Student: The target is a putative oxidoreductase from Pseudomonadota, with this sequence: MLNALEGVSLQAVKEVFATNTLGTIAMTQAVLPQFRQRRSGVIVNITSAVTLKPLPLLAAYTASKAAVNAFTESLAIELKPFNIRVGLILPGRAPATRFGENAQRIMGDIPAEYAELSQQIFNEMRNDSARVTYPIDVAKAVWHVVNDPNAPMRLPAGEDALHMAGTN

The starting design is a 75-residue minibinder: MTAEEILEELEALFSKYPFENIQLVRVDNDDDGSPPIRVFVRDPDGDKVRVPLRSNDDDDIDALEEVLRRRRRRR

Predicted structure:
């Protein structure tokens, strides 16, 4: 969902949270009894690099993903006695083909008062297309978290995500 | 399954589904020394699509489906 907050219905915000936040919590709840009994398991939640460096037009989306960051970090503390690890992968944006499919339609829905901002943001996204997150970047980050107990709690995945995290 | 094969399967998964719809869980099992990775994908409609990467399908899938059935009944 890419829109000014003023242009987003509360129902659309509820749906973003239901998918991104509550969906993640429900899936986690489903596996925890088994993980706790076995005293083993790794849970990897995928959020977003925008939770490290926020962007305009993504307020509700960013909030829903930041809630998962906080949920996961709190959960890590309470699951440690059961030998259950949790981690976060923060990808950047997917290659332009997926973004471009919806960009024309999305710009038509943004309130006219935000048109200059929206055009600037879309232009920046097109002009910086060399920095994206590819599926292999996310796959490698997942593999890292699953197999390395010393992996960072928040692991950026993708060249744009690393840039947003400020690691140069 | 080798590490390379697992990475190829994960890459294919992340090419097919939006990143935000994916949660990964790993359950160590005792049968081969390699930890299995189980991937659960939530589509936009809230349904689950499991992609097994060397997992025991029945236990994990049944548990997730039961939780989802309970949530649907409460709605």
């Amino acid at each position: 969902m890419l829109n000014a907050l003023e242009g987003v219905s509360l129902q659309a915000v509820k749906e973003v949270f239901a998918t991104n936040t509550l969906g993640t919590i429900a899936m986690t709840q489903a596996v925890l009894p088994q993980f706790r009994q076995r005293r083993s398991g790794v849970i990897v939640n995928i959020t977003s690099a925008v939770t490290l460096k926020p962007l305009p037009l993504l307020a509700a989306y960013t909030a829903s993903k930041a809630a998962v960051n906080a949920f996961t970090e709190s959960l890590a503390i309470e699951l440690k006695p059961f030998n259950i690890r949790v981690g976060l992968i923060l990808p950047g944006r997917a290659p332009a083909t997926r973004f471009g499919e919806n960009a024309q339609r999305i710009m038509g829905d943004i309130p006219a008062e935000y048109a200059e901002l929206s055009q600037q943001i879309f232009n920046e996204m097109r002009n910086d297309s060399a920095r994206v997150t590819y599926p292999i970047d996310v796959a490698k980050a997942v593999w890292h978290v699953v197999n390395d107990p010393n992996a960072p709690m928040r692991l950026p995945a993708g060249e744009d995500a690393l840039h947003m995290a400020g690691t140069n | 399954m080798t590490a390379e094969e697992i990475l190829e399967e994960l890459e294919a998964l992340f090419s097919k589904y939006p990143f935000e719809n994916i949660q990964l869980v790993r359950v160590d099992n005792d049968d081969d020394g390699s930890p299995p990775i189980r991937v659960f994908v939530r589509d936009p409609d809230g349904d689950k699509v499991r992609v097994p990467l060397r997992s025991n399908d029945d236990d994990d899938i049944d548990a997730l489906e039961e939780v989802l059935r309970r949530r649907r009944r409460r709605r």

How does it sit on the target?

Tutor: None of these binders has been made or tested, so structures and binding effects alike are predictions. The binder's first helix lays Ala3, Ile6, Leu7, Leu10 and Phe14 along the target helix that runs from Pro135 past Trp143. In the following loop, binder Phe19 nestles among target Pro91, Ala94, Thr133, Pro135 and Val138. The binder's first strand then pairs with a target strand, with backbone hydrogen bonds from Leu24 to target Val44 and from Arg26 to target Val42. Each variant is compared with the best design so far, which we call the reference.

Student: What does F19Y do in that loop?

Tutor: Predicted binding is about the same, so the starting design remains the reference. Tyrosine adds a hydroxyl to the ring that sits between target Pro91 and Pro135. The variant's placement is too uncertain to say whether those contacts survive.

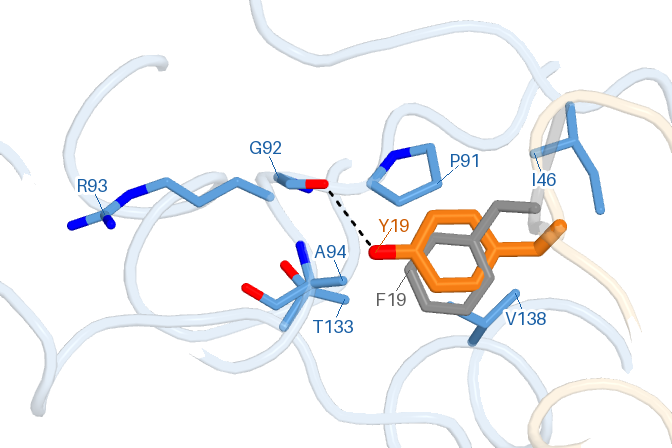
F19Y, with the old side chain in gray, the new one in orange, and target residues including Pro91, Ala94 and Val138 in blue. Throughout, dashed lines are the polar contacts of just the one model drawn; the description keeps to bonds found in a majority of the models.

Student: And L24Q, in the first strand?

Tutor: This variant is predicted to bind far better, and it becomes the reference. Leu24 pairs with target Val44 and touches Val142, whereas Gln24 lies against target Met27 and Ile43 and hydrogen-bonds to Thr28 and Asn45. The pose shifts as the strand pairing slides by a residue, so binder Val25 now partners target Val44. Binder Gln23 gains hydrogen bonds to the backbone of target Thr19 and Ile46, and binder Arg26 to that of Met27, while Phe14 and Ile22 give up their packing against target Ile46. Glutamine's amide probably favors this new alignment by satisfying polar groups that leucine cannot.

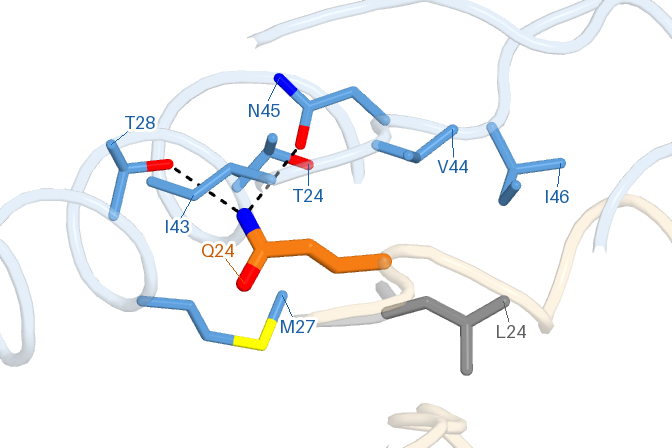
L24Q beside target Met27, Thr28, Ile43 and Asn45.

Student: What about Q24V+N56D?

Tutor: The pair is predicted to bind worse, and we keep Gln24. Val24 returns to the leucine's partners, target Val44 and Val142, and binder Gln23 loses its bonds to target Thr19 and Ile46. That suggests a hydrophobic residue here favors the earlier alignment. Binder loop position 56 has no lasting contact either way, though it may share in the result.

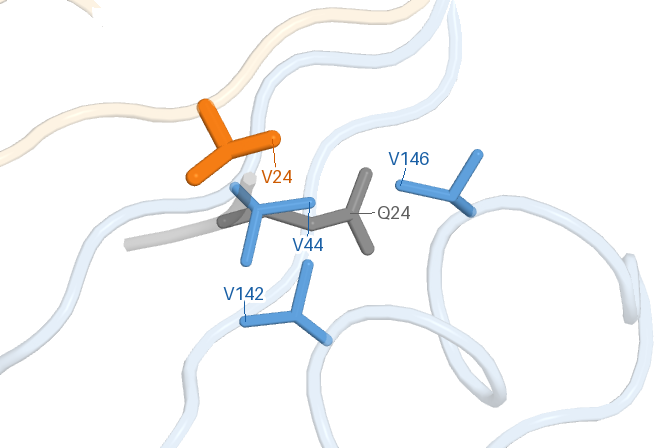
Q24V near target Val44, Val142 and Val146, with the old binder laid onto the new pose.

Student: How does V27F fare, further along the strand?

Tutor: It leaves predicted binding essentially unchanged, so the reference stays. Like valine, Phe27 pairs its backbone with target Val42 and rests against Val42 and Val146. The larger side chain finds no new partner, and binder Ile37 loses touch with target Val146.

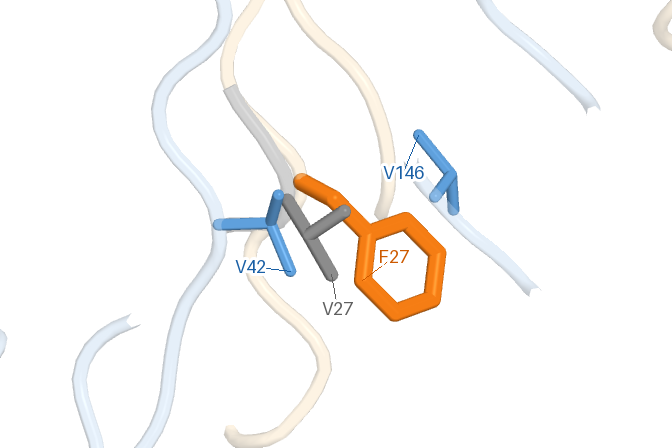
V27F beside target Val42 and Val146.

Student: What happens with L7Y in the first helix?

Tutor: The prediction is worse binding. In the reference, Leu7 sits against target Ala139, while Tyr7 leans on Trp143 instead, and binder Ile37 leaves target Val146. A bulky ring may fit less well than leucine where the helices meet so closely.

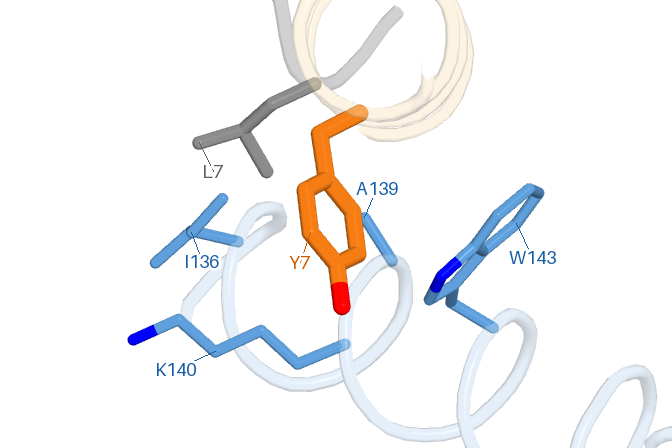
L7Y among target Ile136, Ala139, Lys140 and Trp143.

Student: And Q23N+I61V?

Tutor: That variant is also predicted to bind worse. Asn23 keeps the hydrogen bonds to target Thr19 and Ile46 but no longer touches Met27, although binder Ile22 regains target Ile46. Asparagine is a carbon shorter, so reach may matter. Position 61, in the binder's second helix, has no regular target contact, but its effect cannot be separated out.

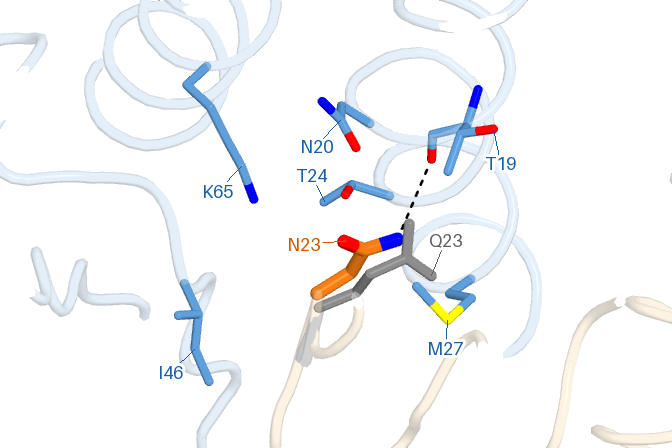
Q23N near target Thr19, Met27 and Ile46.

Student: What does V27F+P44D give?

Tutor: Together they are predicted to bind better, and both edits enter the reference. Phe27 again keeps valine's contacts with target Val42 and Val146, and binder Ile37 again loses Val146. Since V27F alone makes little difference, the gain seems to need P44D, by itself or in combination. Neither proline nor aspartate at that loop position holds a contact with the target, so the interface does not explain it.

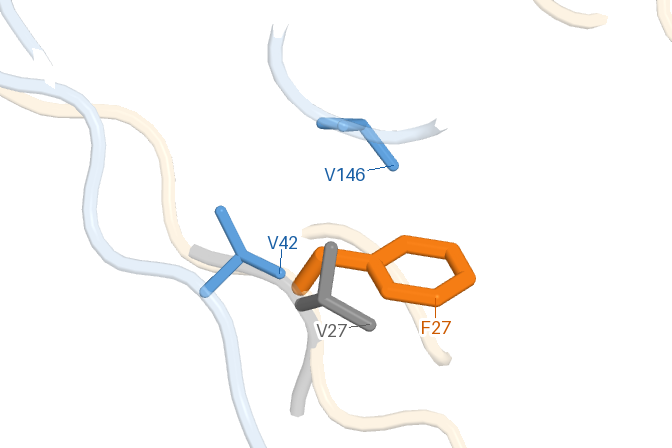
V27F, from V27F+P44D, beside target Val42 and Val146.

Student: How about K16Y, at the end of the first helix?

Tutor: Binding is predicted to be much the same, and the edit is not kept. Neither lysine nor tyrosine settles against the target, which may be why trading a charge for a ring matters so little.

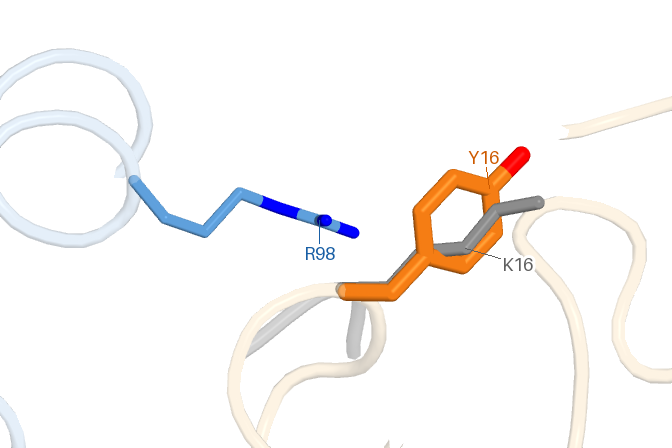
K16Y with target Arg98.

Student: What about R26L in the first strand?

Tutor: With leucine there, the design is predicted to bind worse. Arg26 lies against target Val31 and Phe35 and hydrogen-bonds to the backbone of Met27. Leu26 keeps Val31 and picks up Ile43, but loses Phe35 and the bond. The site seems to suit arginine's pairing of a long nonpolar stem with a hydrogen-bonding tip.

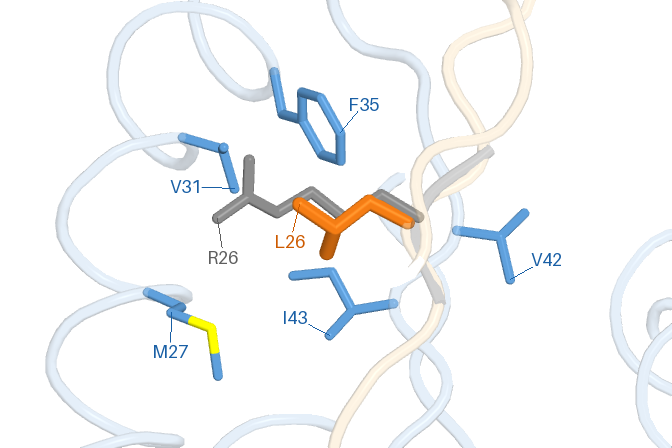
R26L among target Met27, Val31, Phe35 and Ile43.

Student: And S15P+F19G?

Tutor: This one is predicted to bind far worse. In the reference, Ser15 touches target Pro135 and Phe19 fills the neighboring hollow, but the variant has no reliable pose to compare. Proline can disrupt a helix, and glycine removes the ring while loosening the loop, so either edit could be responsible.

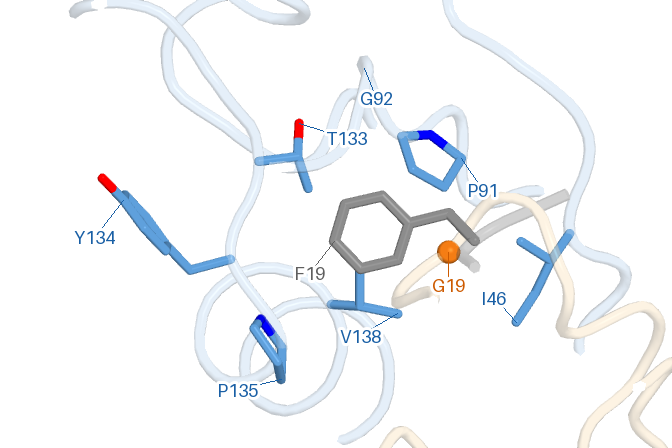
F19G near target Pro91, Thr133, Pro135 and Val138.

Student: What comes of S15E+I22A?

Tutor: Far worse binding is predicted here too. Glu15 still touches target Pro135, and loop residue 22 only grazes target Ile46 and Lys65, before and after. Binder Glu20 trades its contact with target Tyr61 for a hydrogen bond to the backbone of Ala94, and binder Phe14 gains target Ile46. These modest changes do not account for so large a drop.

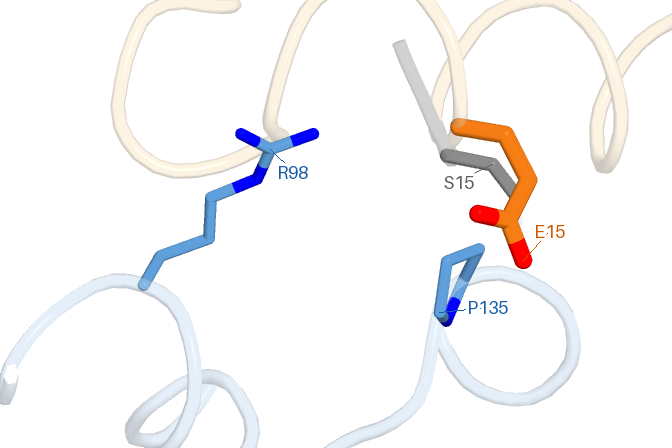
S15E beside target Arg98 and Pro135.

Student: How does D58P do, in the second helix?

Tutor: It is predicted to bind better and becomes the reference. Neither residue has a stable contact with the target. Elsewhere, binder Phe27 gains target Val145 and Ile37 recovers Val146, while binder Asp28 leaves target Phe35. Proline restricts the backbone and might steady the binder's shape, but that indirect route is only an inference.

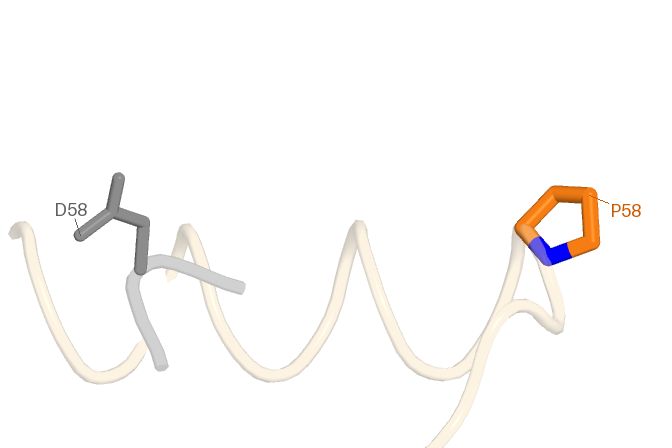
D58P, with the old binder laid onto the new pose and no target residue close enough to draw.

Student: What about D28E+L64F?

Tutor: The variant is predicted to bind far worse. Asp28, in the loop after the first strand, forms a salt bridge with target Arg38, whereas the longer Glu28 rests on Phe35 instead. Binder Phe27 and Ile37 also lose target Val145 and Val146, respectively. The lost bridge is a plausible cause, though Phe64, which like Leu64 has no lasting target contact here, could disturb the binder's own packing.

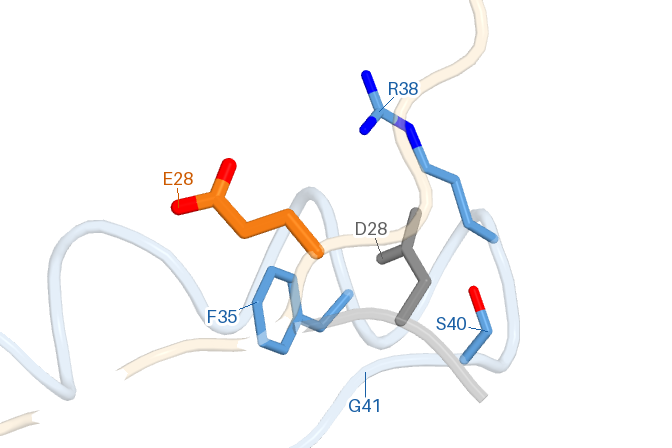
D28E near target Phe35 and Arg38.

Student: And R26M?

Tutor: Predicted binding is far worse. Met26 touches target Met27, Val31 and Ile43, but lacks arginine's hydrogen bond and its contact with Phe35. Its neighbors adjust too: binder Gln24 moves from target Ile43 toward Thr24, and Phe27 swaps its packing on target Val42 for Val142. As with leucine, a purely hydrophobic side chain appears insufficient.

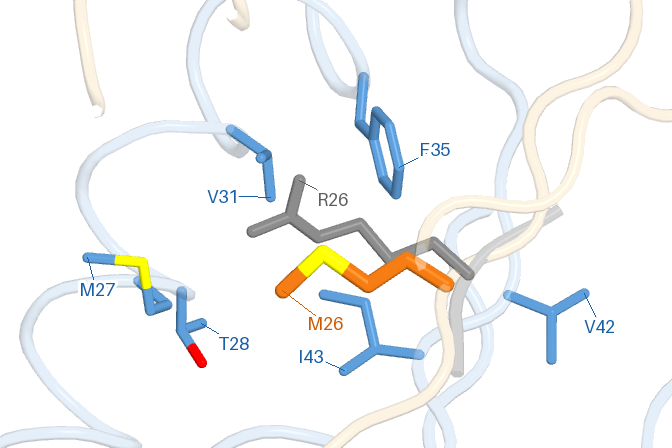
R26M among target Met27, Val31, Phe35 and Ile43.

Student: What does F19W+N29H do?

Tutor: These loop edits are predicted to make the design bind far worse. Trp19 keeps phenylalanine's partners, adding target Tyr134 and a hydrogen bond to the backbone of Gly92. However, Asn29 fits against target Gly41 and Val42 and bonds to the backbone of Asn83, while His29 merely brushes that area. Binder Leu7, Glu20 and Gln23 also lose target Trp143, Tyr61 and Thr19, respectively. The larger ring may displace the binder, the asparagine may be missed, or both.

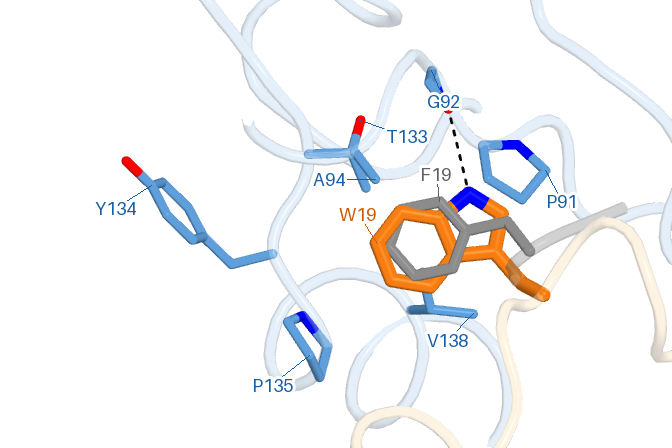
F19W among target Pro91, Gly92, Tyr134 and Pro135.

Student: How about E11R+R42Y?

Tutor: Again the variant is predicted to bind far worse. Binder position 11, in the first helix, still touches target Pro135 and Ile136, and position 42, in the second strand, still touches target Thr19. Binder Asp30 gains a salt bridge to target Arg38, but Leu7, Phe27 and Ile37 lose target Trp143, Val145 and Val146, respectively. That lost packing or the altered charges might explain it, and neither edit can be singled out.

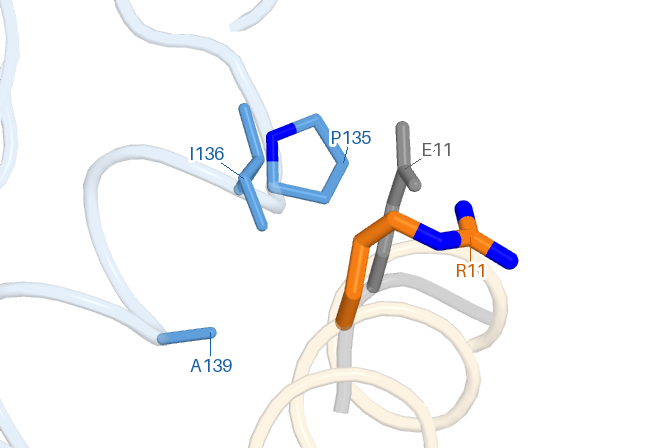
E11R beside target Pro135, Ile136 and Ala139.

Student: Which design is best overall?

Tutor: The one carrying L24Q+V27F+P44D+D58P, which is predicted to bind far better than the start and has a confidently modelled interface: MTAEEILEELEALFSKYPFENIQQVRFDNDDDGSPPIRVFVRDDDGDKVRVPLRSNDPDDIDALEEVLRRRRRRR

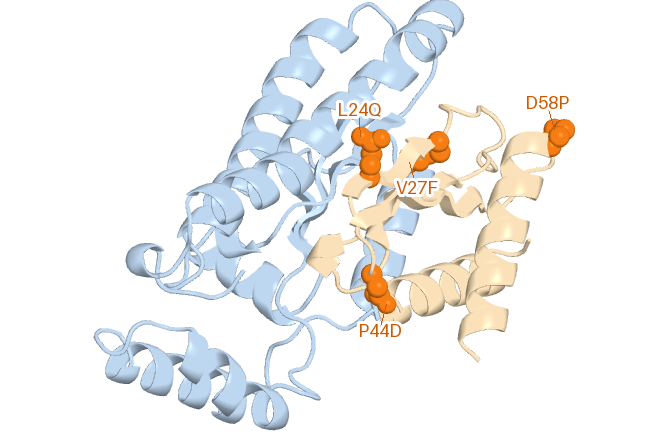
The whole final complex, with the target in pale blue, the binder in pale orange, and side chains that differ from the start as orange spheres.

Student: So what does this target want from a binder?

Tutor: The predictions favor a binder strand whose positions 23, 25 and 27 pair with target Ile46, Val44 and Val42. The clearest gain comes from glutamine at binder position 24, with its amide reaching target Thr28 and Asn45. Position 26 favors arginine, which both packs and hydrogen-bonds, while 27 accepts valine or phenylalanine. Alongside the strand, a hydrophobic helix face with Leu7, Leu10 and Phe14 covers the target helix around Ala139, and binder Phe19 sets a ring beside target Pro91 and Pro135.

Binder Gln23, Asp28 and Asn29 supply polar contacts that look worth keeping, though that evidence comes from paired edits. Away from the interface, the predictions favor Pro58, and Asp44 at least in company with Phe27. They disfavor the hydrophobic residues tried at binder positions 24 and 26 and tyrosine at 7, and they suggest caution with glycine or tryptophan at 19.